# Antibody design against a helical face of a rubrerythrin family protein

An arginine stands out from one helix of the target, a rubrerythrin family protein from Bacillota, and meets the starting antibody Fv through packing, hydrogen bonding and a salt bridge. Beside it lies a hydrophobic patch with a charged rim. The structures described here are computed, and every effect on binding comes from a prediction model's assessment of the interface rather than from measurement.

Target sequence: MKNAKRDITLNEKDSIEDMAQTERTLFYAFARALFKAERHETREMIWRGMERAARNVFFLEGLSDGAQRQ

Starting design: VH: QVQLQESGPGLVKPSETLSLTCTVSGYSISPGEYSGWIRQPPGKGLEWIGSIDHSGNTYYNPSLKTRVTISVDTSKNQFSLKLSSVTAADTAVYYCARLFFFELGEDGNTLVLIFIWGQGTMVTVSS VL: QSALTQPPSASGSPGQSVTISCTGTSSDVGGYNDVSWYQQHPGKAPKLMIYENSERPSGVPDRFSGSKSGNTASLTVSGLQAEDEADYYCSSGESGNTVVFGGGTKLTVL

In silico complex, binder last:
């Protein structure tokens, strides 16, 4: 059981970069979608998603930088 | 860390109800975001089961619609799948997922991204 | 329902290019709905490889490319490598906020 905690921690660090890549993808996809979106309600939803993705990228990249030093 | 975690019984008897829960960690749902379920029978392809949007509207695969209920418990950051009257054909790995579905213009141009998948949980239907 | 048609298998040698087709109808691929492609290695969850017909997510190498014409979408894997051996699924939206997948293609690297 004790060794499982260590393995989970290592897997968690490796997966942080994958999550950052996902959030970057969402940001760019939303930016492209915002350019195409016609209705105000749709544009507002996309914009809020872009804002959240940007925040998540910033947070995850900070964690990813820390993991890389180990 | 996994942002989505499936939980529920791995074995369900025929004619009973398959019940799974997906626990979401890390972030709040945006208006264009859907929570969904996808399954994969052993050795076979992916099948979308259904989704629920931020307002609680549900959308189901027509082939499963009469047996499927998807619901959300926002107080626990969870969403659930119930599939009634199961048979051996419902044996599969079940994935919960997060996706975006936006209609962008008058011609029905859509953005559909299944961007986060759970690890999957095997459910076997057997006596 | 699995409404989109993919070949069940495809193969190529290292360094070659392989193209996987995904054929639907005017209500999904042939409409204005964008096609996504997912890669799945054994025992793992699928991974998004292409969205909006031809766009690559962050971290996906440019040897993966996608296109769409009429009712058919295509995924091309160039410079084929051993780790590309996996199952590949196309997906499209439909009216009524529903999602369809292709039947899947097992790509073998020879």
């Amino acid at each position: 059981m004790k060794n499982a905690k260590r393995d989970i921690t290592l897997n968690e660090k490796d997966s942080i970069e994958d999550m950052a890549q996902t959030e970057r993808t969402l940001f760019y996809a939303f930016a492209r979608a915002l350019f195409k979106a016609e209705r105000h309600e749709t544009r507002e939803m996309i914009w809020r998603g872009m804002e959240r993705a940007a925040r998540n990228v910033f947070f995850l990249e900070g964690l990813s930088d820390g993991a890389q030093r180990q | 860390q996994v942002q989505l975690q499936e939980s529920g019984p791995g074995l369900v008897k025929p004619s009973e109800t398959l019940s799974l829960t997906c626990t979401v960690s890390g972030y709040s749902i945006s208006p264009g975001e859907y929570s969904g379920w996808i399954r994969q029978p052993p050795g076979k392809g992916l099948e979308w089961i259904g989704s629920i949007d931020h307002s609680g509207n549900t959308y189901y695969n027509p082939s499963l619609k009469t047996r499927v209920t998807i619901s959300v418990d926002t107080s626990k950051n969870q969403f659930s799948l119930k599939l009634s009257s199961v048979t051996a054909a419902d044996t599969a790995v079940y994935y919960c997922a997060r996706l975006f579905f936006f209609e962008l213009g008058e011609d029905g141009n859509t953005l559909v991204l299944i961007f986060i998948w759970g690890q999957g949980t095997m459910v076997t239907v057997s006596s | 329902q699995s409404a989109l048609t993919q070949p069940p298998s495809a193969s190529g040698s290292p360094g070659q290019s392989v193209t996987i087709s995904c054929t639907g109808t005017s209500s999904d691929v042939g409409g204005y709905n964008d096609v996504s492609w997912y890669q799945q290695h054994p025992g793992k969850a699928p991974k998004l490889m292409i969205y909006e017909n031809s766009e690559r997510p962050s971290g996906v190498p440019d040897r993966f490319s996608g296109s769409k014409s009429g009712n058919t979408a295509s995924l091309t894997v160039s410079g084929l490598q051993a780790e590309d051996e996996a199952d590949y699924y196309c997906s499209s939206g439909e009216s009524g906020n529903t999602v369809v997948f292709g039947g899947g293609t097992k790509l073998t690297v020879l």

Numbering is sequential along each chain and follows no antibody scheme. Antibody residues are marked heavy-chain or light-chain, and all others belong to the target.

At the start, CDR-H1 sits against that arginine, Arg52, and against Met45 and Arg48. CDR-H3 covers the hydrophobic patch of Leu26, Phe30, Met45 and Ile46, and its tip reaches the loop at Ala37 and Glu38. CDR-L2 runs along the helix from Gln21 to Lys36.

## The charged rim

The first design changes heavy-chain Glu106 to Ser and light-chain Glu55 to Gln. The heavy-chain glutamate hydrogen-bonds through its backbone to Glu38, with the two negative charges close together. The light-chain glutamate packs against Arg32 and forms a salt bridge with it.

The pair is predicted to improve binding, and both changes are kept. Serine preserves the backbone hydrogen bond, while glutamine still lies against Arg32 but has no salt bridge. Relief of the repulsion at Glu38 is the likely benefit, although this design cannot separate the two changes.

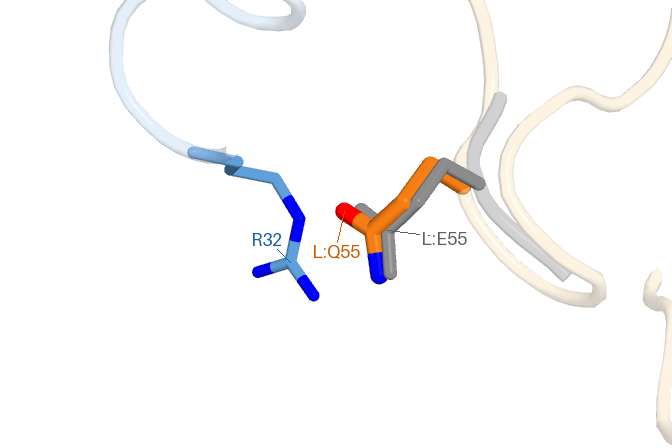
Light-chain Glu55 to Gln beside target Arg32, with the old side chain in gray, the new one in orange and the target residue in blue. In every panel, a dashed line is a polar contact in that particular model; the description keeps to bonds found in a majority of the models.

Next, heavy-chain Ser30, which hydrogen-bonds to Arg52, changes to Leu. This is predicted to be beneficial and is carried forward. Leucine lies against both Arg48 and Arg52, and heavy-chain Pro31 gains contact with Arg48, although heavy-chain Phe115 leaves Thr22. Arginine has a long hydrocarbon stem beneath its charge, and covering two such stems is probably worth more than one exposed hydrogen bond.

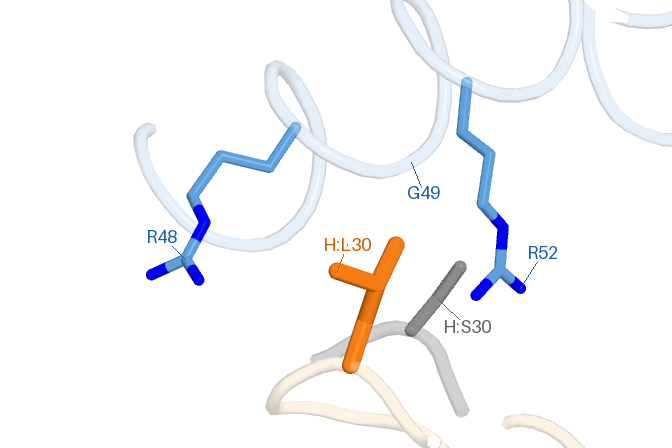
Heavy-chain Ser30 to Leu, with target Arg48, Gly49 and Arg52.

## The helix under the light chain

One design combines heavy-chain Phe100 to Ser with light-chain Tyr51 to Met, light-chain Gln55 to Tyr and light-chain Ser58 to Gln. In the best design so far, the phenylalanine covers Leu26 and Phe30, the tyrosine rests on Thr25 and Ala29, and the glutamine meets Arg32. The serine touches Gln21 and makes a backbone hydrogen bond to Thr25.

The combination is predicted to impair binding severely and is dropped. Heavy-chain Ser100 only grazes Phe30, and light-chain Met51 keeps Ala29 alone. Light-chain Tyr55 still meets Arg32, while the backbone hydrogen bond of light-chain Gln58 goes to Gln21. Stripping two aromatic rings from this helix plausibly does much of the damage, but no single change can be blamed.

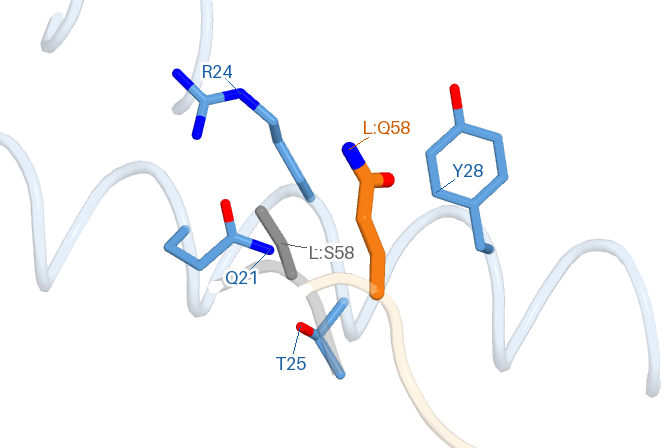
Light-chain Ser58 to Gln, with target Gln21, Arg24, Thr25 and Tyr28.

## The edge at Asn56

Heavy-chain Tyr27, which leans on Arg52 and Asn56, changes to Asn. Binding is predicted to improve, so the asparagine stays. It retains the Arg52 contact and hydrogen-bonds to Asn56, and heavy-chain Phe115 regains Thr22. A compact amide may suit this polar edge better than a bulky ring.

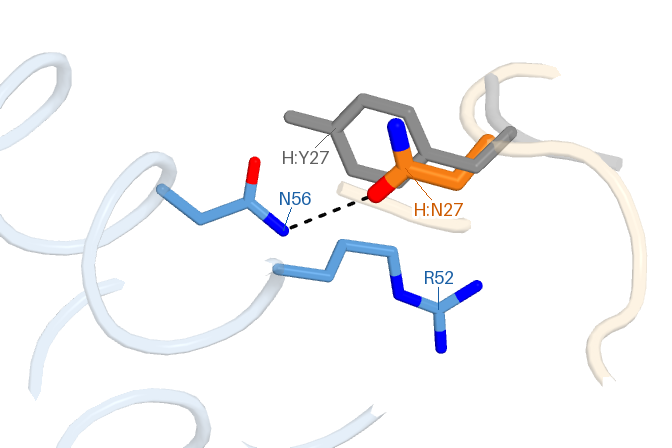
Heavy-chain Tyr27 to Asn, with target Arg52 and Asn56.

## The hydrophobic patch and its borders

Heavy-chain Phe102 to Val is paired with heavy-chain Leu104 to Asp. The phenylalanine sits among Phe30, Met45 and Ile46. The leucine contacts Ala33, Lys36 and Ala37, and its backbone hydrogen-bonds to that of Glu38.

Together they are predicted to be strongly deleterious, and neither is kept. Valine scarcely reaches Thr42. Aspartate finds a salt bridge with Arg39, hydrogen bonds to the backbone of Glu38 and Arg39, and packing against Ala37, Arg39 and Thr42. Elsewhere, contacts with Thr22, Leu26 and Asn56 are lost. The new polar interactions apparently cannot repay the loss of hydrophobic burial.

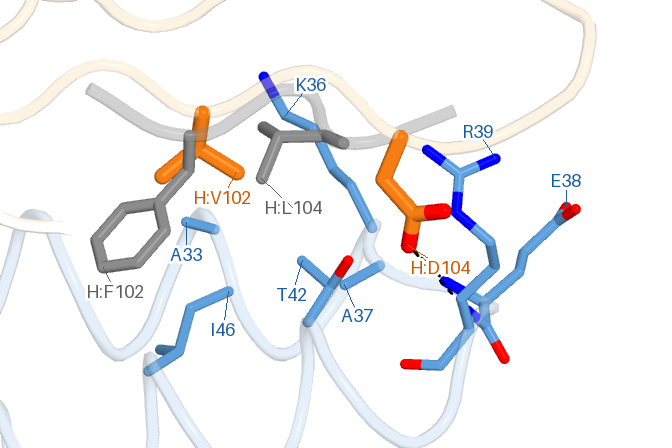
Heavy-chain Leu104 to Asp and heavy-chain Phe102 to Val, with target residues including Ala37, Glu38, Arg39, Thr42 and Ile46.

Heavy-chain Phe100 to Tyr adds a hydroxyl to the ring covering Leu26 and Phe30. The change is predicted to impair binding and is set aside. Tyrosine touches the same two residues, while heavy-chain Phe115 gains Thr25 and light-chain Ser58 loses its packing against Arg24. These contacts explain little, though partly burying a hydroxyl may carry a cost.

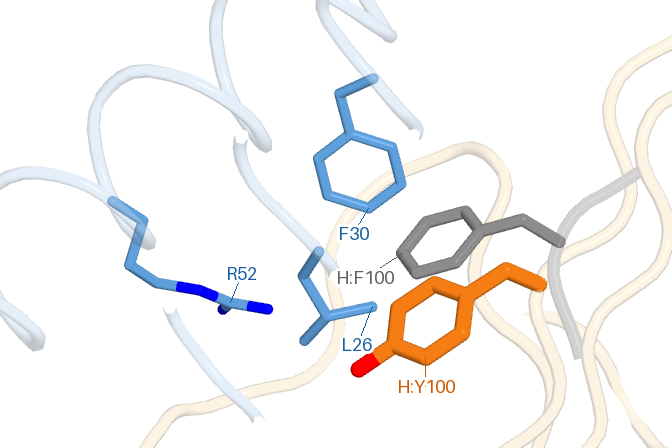
Heavy-chain Phe100 to Tyr, with target Leu26, Phe30 and Arg52.

At the tip of CDR-H3, heavy-chain Gly105, which just brushes Glu38, changes to Thr. The predicted effect is neutral, and the best design so far keeps its glycine. Threonine does pack against Glu38, but a small contact at the periphery seems to add little.

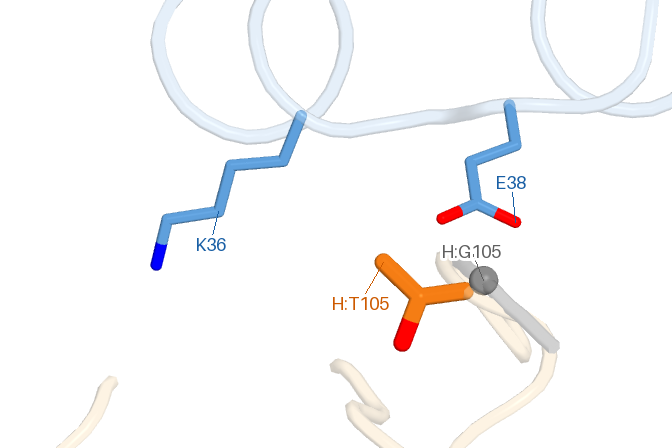
Heavy-chain Gly105 to Thr, with target Lys36 and Glu38.

Light-chain Gln55 to Glu restores the starting residue where glutamine lies against Arg32. This is predicted to be neutral, and glutamine remains. The salt bridge returns without evident benefit, perhaps because light-chain Glu52 already pairs with Arg32. This supports the inference that heavy-chain Ser106 supplies the gain in the first design.

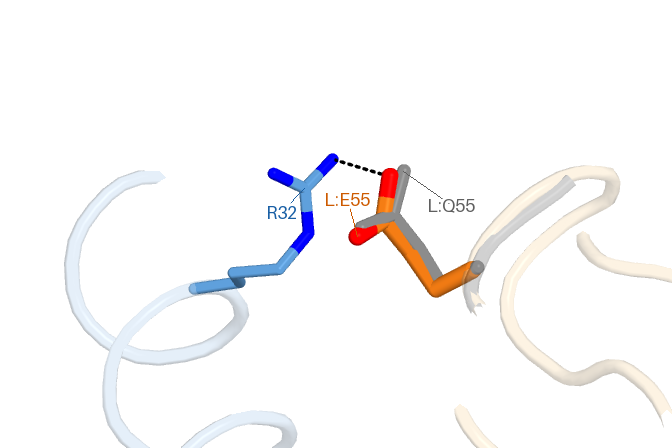
Light-chain Gln55 to Glu, with target Arg32.

## Around Met45, Arg48 and Arg52

The next design changes heavy-chain Leu30 to Ala, heavy-chain Pro31 to Ile, heavy-chain Phe115 to Tyr and light-chain Asp34 to Gly. Beforehand, the leucine covers Arg48 and Arg52, the proline touches Met45, the phenylalanine rests on Thr22 and Leu26, and the aspartate forms a salt bridge with Lys36.

The set is predicted to impair binding greatly and is discarded. Alanine hardly reaches Arg52 and glycine has no stable contact, whereas isoleucine and tyrosine keep their predecessors' partners. CDR-H3 gains contacts at Ala29 and Thr22 but loses others at Leu26 and Ala37, and the hydrogen bond to Asn56 disappears. Uncovering the arginines and losing the salt bridge are both plausible causes.

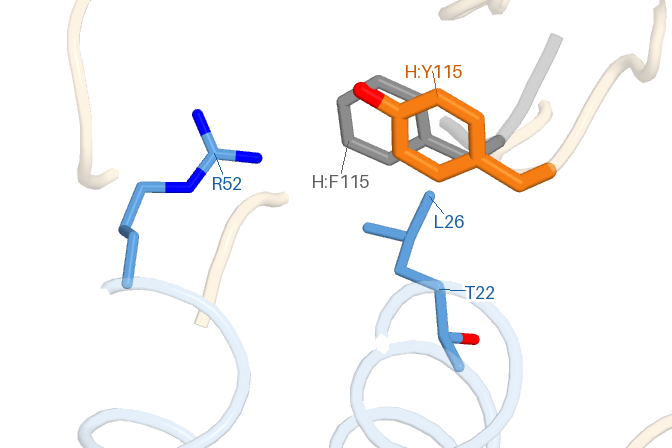
Heavy-chain Phe115 to Tyr, with target Thr22, Leu26 and Arg52.

Heavy-chain Leu30 to Phe puts a ring where leucine spans Arg48 and Arg52. It is predicted to be deleterious, so leucine is retained. The ring touches both arginines and also Gly49, but heavy-chain Asn27 loses its hydrogen bond to Asn56. Leucine may be long enough to cover the arginines, as serine and alanine do not, without crowding the loop.

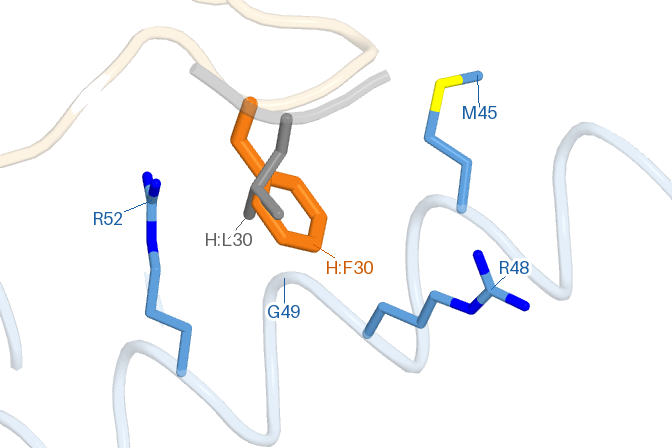
Heavy-chain Leu30 to Phe, with target Met45, Arg48, Gly49 and Arg52.

The neighboring heavy-chain Pro31, in contact with Met45, changes to Tyr. The prediction is impaired binding, and proline stays. Tyrosine also rests on Met45, so the contacts offer no explanation. Proline's restricted backbone may help hold CDR-H1 in shape.

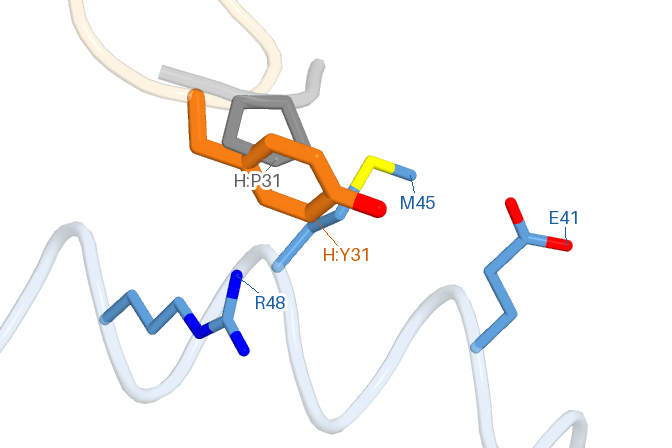
Heavy-chain Pro31 to Tyr, with target Glu41, Met45 and Arg48.

Heavy-chain Phe102 to Tyr alters the ring seated among Phe30, Met45 and Ile46. Predicted to be deleterious, the change is not adopted. Tyrosine keeps Phe30 and Ile46 but loses Met45, and the hydrogen bond from heavy-chain Asn27 to Asn56 goes too. This nonpolar pocket probably accommodates a hydroxyl poorly.

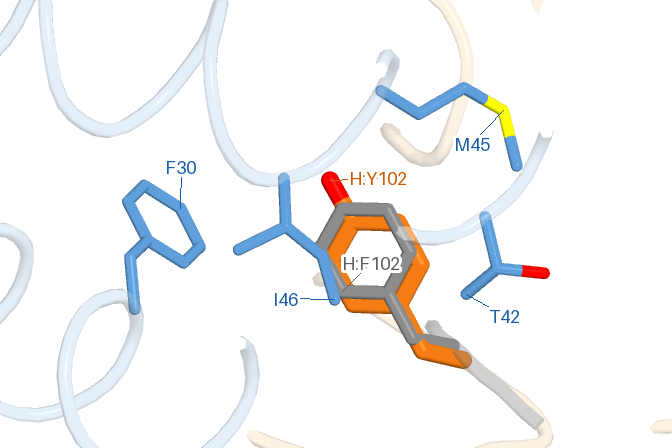
Heavy-chain Phe102 to Tyr, with target Phe30, Thr42, Met45 and Ile46.

## Around Thr22 and Leu26

Heavy-chain Phe115 to Leu comes with light-chain Ser58 to Thr. The phenylalanine contacts Thr22 and Leu26. The serine touches Gln21 and Arg24, hydrogen-bonding to Arg24 and, through its backbone, to Thr25.

Predicted binding is about the same, and neither change is carried forward. Leucine keeps both contacts and adds Thr25, and heavy-chain Ile116 reaches Thr22. Threonine loses only the hydrogen bond to Arg24. Either both positions tolerate conservative changes, or a gain and a loss cancel.

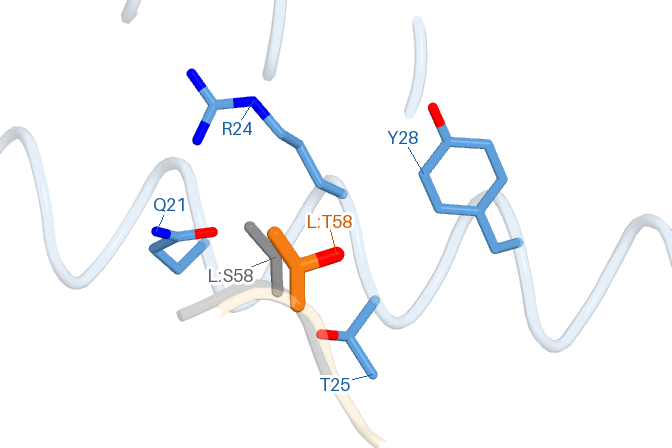
Light-chain Ser58 to Thr, with target Gln21, Arg24, Thr25 and Tyr28.

Another design joins heavy-chain Phe101 to Trp, heavy-chain Gly105 to Thr, heavy-chain Phe115 to Tyr and light-chain Gly31 to Asp. Heavy-chain Gly105 skims Glu38 and heavy-chain Phe115 lies on Thr22 and Leu26, while the other two have no persistent contact with the target.

The combination is predicted to improve binding, and all four changes are kept. Tyrosine preserves the ring's packing and adds a hydrogen bond to Arg52, and threonine meets Glu38. Tryptophan and aspartate remain off the target. Heavy-chain Asn27 loses its bond to Asn56, which therefore appears dispensable.

The new bond to Arg52 is an attractive explanation, especially as the threonine is predicted to be neutral alone. However, the tyrosine is never tried by itself and lacks this bond in its earlier combination. Indirect effects of the tryptophan or aspartate remain possible.

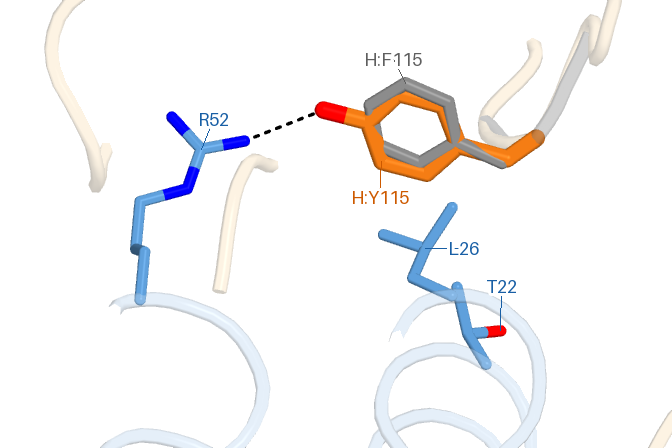
Heavy-chain Phe115 to Tyr, shown among target Thr22, Leu26 and Arg52.

## Arg52 and Phe30

Heavy-chain Glu33 to Lys and heavy-chain Leu111 to Tyr come together. The glutamate forms a salt bridge with Arg52, and the leucine touches Phe30.

This pair is predicted to be highly deleterious and is rejected. Lysine lies against Met45, tyrosine against Ala29 and Ala33, and heavy-chain Phe102 gains Thr42. Meanwhile, heavy-chain Asn27 and heavy-chain Ser28 both lose Arg52, and heavy-chain Pro31 loses Met45. Reversing the charge beside the arginine probably loosens CDR-H1, though the tyrosine may share responsibility.

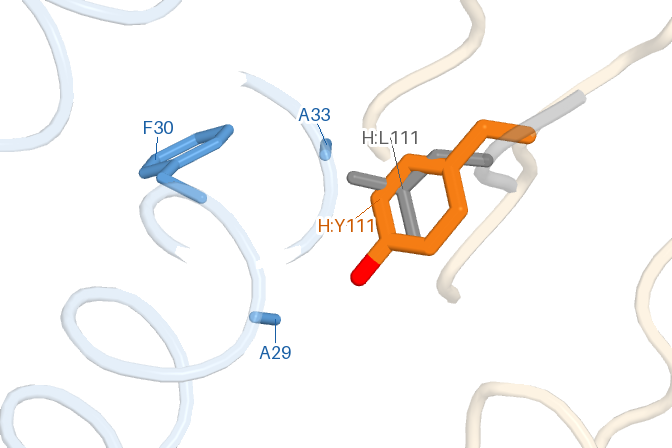
Heavy-chain Leu111 to Tyr, with target Ala29, Phe30 and Ala33.

## The loop at Ala37 and Glu38

Heavy-chain Pro31 to Gly accompanies heavy-chain Leu104 to Tyr. In the best design so far, the proline contacts Met45 and Arg48. The leucine fits against Ala33, Lys36 and Ala37, its backbone paired with that of Glu38.

The two changes are predicted to impair binding and are left behind. Glycine makes only faint contact with Met45, and tyrosine loses Ala37 while keeping the other interactions. A more flexible CDR-H1, a poorer fit at the target's loop, or both could account for the result.

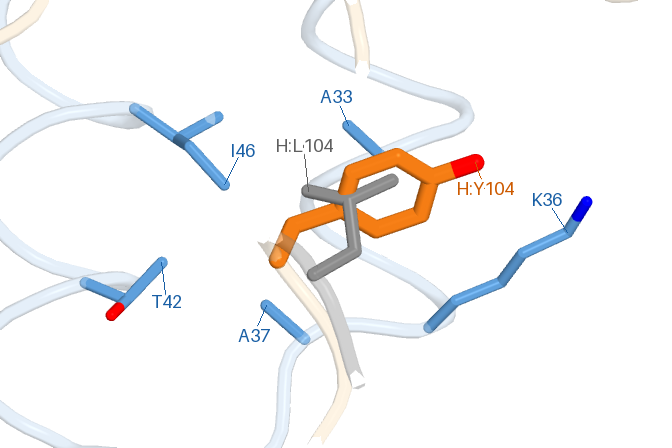
Heavy-chain Leu104 to Tyr, with target Ala33, Lys36, Ala37, Thr42 and Ile46.

Heavy-chain Leu104 to Pro replaces the same leucine, with its packing from Ala33 to Ala37 and its backbone bond to Glu38. A large impairment of binding is predicted, and leucine stays. Proline retains only a glancing contact with Lys36. Heavy-chain Thr105 and heavy-chain Ser106 lose Glu38, heavy-chain Phe102 trades Phe30 for Ala37, and heavy-chain Arg98 comes near the like charge of Arg52. Proline has no backbone NH to donate and restricts the chain, so it likely breaks the backbone pairing and displaces the tip of CDR-H3.

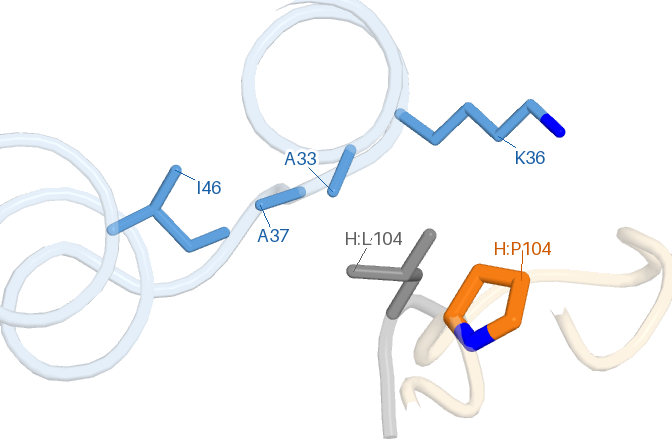
Heavy-chain Leu104 to Pro, with target Ala33, Lys36, Ala37 and Ile46.

## The whole interface

The best design overall is the one that introduces heavy-chain Trp101 and its three companion changes. Its heavy-chain differences from the start are Asn27, Leu30, Trp101, Thr105, Ser106 and Tyr115, and its light-chain differences are Asp31 and Gln55. It is predicted to bind far better than the starting design, and its interface is modelled with confidence.

Final design: VH: QVQLQESGPGLVKPSETLSLTCTVSGNSILPGEYSGWIRQPPGKGLEWIGSIDHSGNTYYNPSLKTRVTISVDTSKNQFSLKLSSVTAADTAVYYCARLFWFELTSDGNTLVLIYIWGQGTMVTVSS VL: QSALTQPPSASGSPGQSVTISCTGTSSDVGDYNDVSWYQQHPGKAPKLMIYENSQRPSGVPDRFSGSKSGNTASLTVSGLQAEDEADYYCSSGESGNTVVFGGGTKLTVL

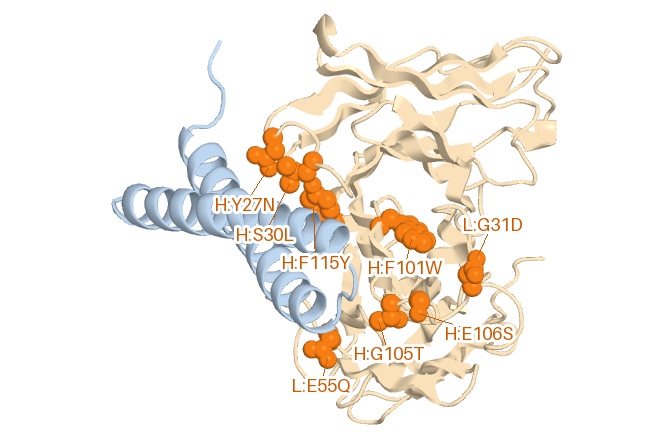
The final complex, with the target in pale blue, the antibody in pale orange and the side chains that differ from the start as orange spheres.

## What the target wants from a binder

The predictions favor a nonpolar center, with heavy-chain Phe100 and heavy-chain Phe102 covering Leu26, Phe30, Met45 and Ile46. Beside them, heavy-chain Leu104 supplies both aliphatic packing and a backbone able to pair with Glu38. Near that glutamate, a neutral residue such as heavy-chain Ser106 appears preferable to another acid.

Around Arg52, they favor a medium-sized hydrophobic side chain at heavy-chain position 30, a small amide at heavy-chain position 27 and proline at heavy-chain position 31. The salt bridge from heavy-chain Glu33 and the hydrogen bond from heavy-chain Tyr115 also look useful, though the evidence comes only from combined changes. At Arg32, light-chain position 55 accepts either glutamine or glutamate.

The predictions argue against adding a hydroxyl to either central phenylalanine, placing rings at heavy-chain positions 30 and 31, or putting proline at heavy-chain position 104. Combined changes also warn against shrinking the central rings or setting a positive charge beside Arg52. An extra contact or salt bridge does not by itself promise better predicted binding, least of all when it costs coverage of the hydrophobic patch.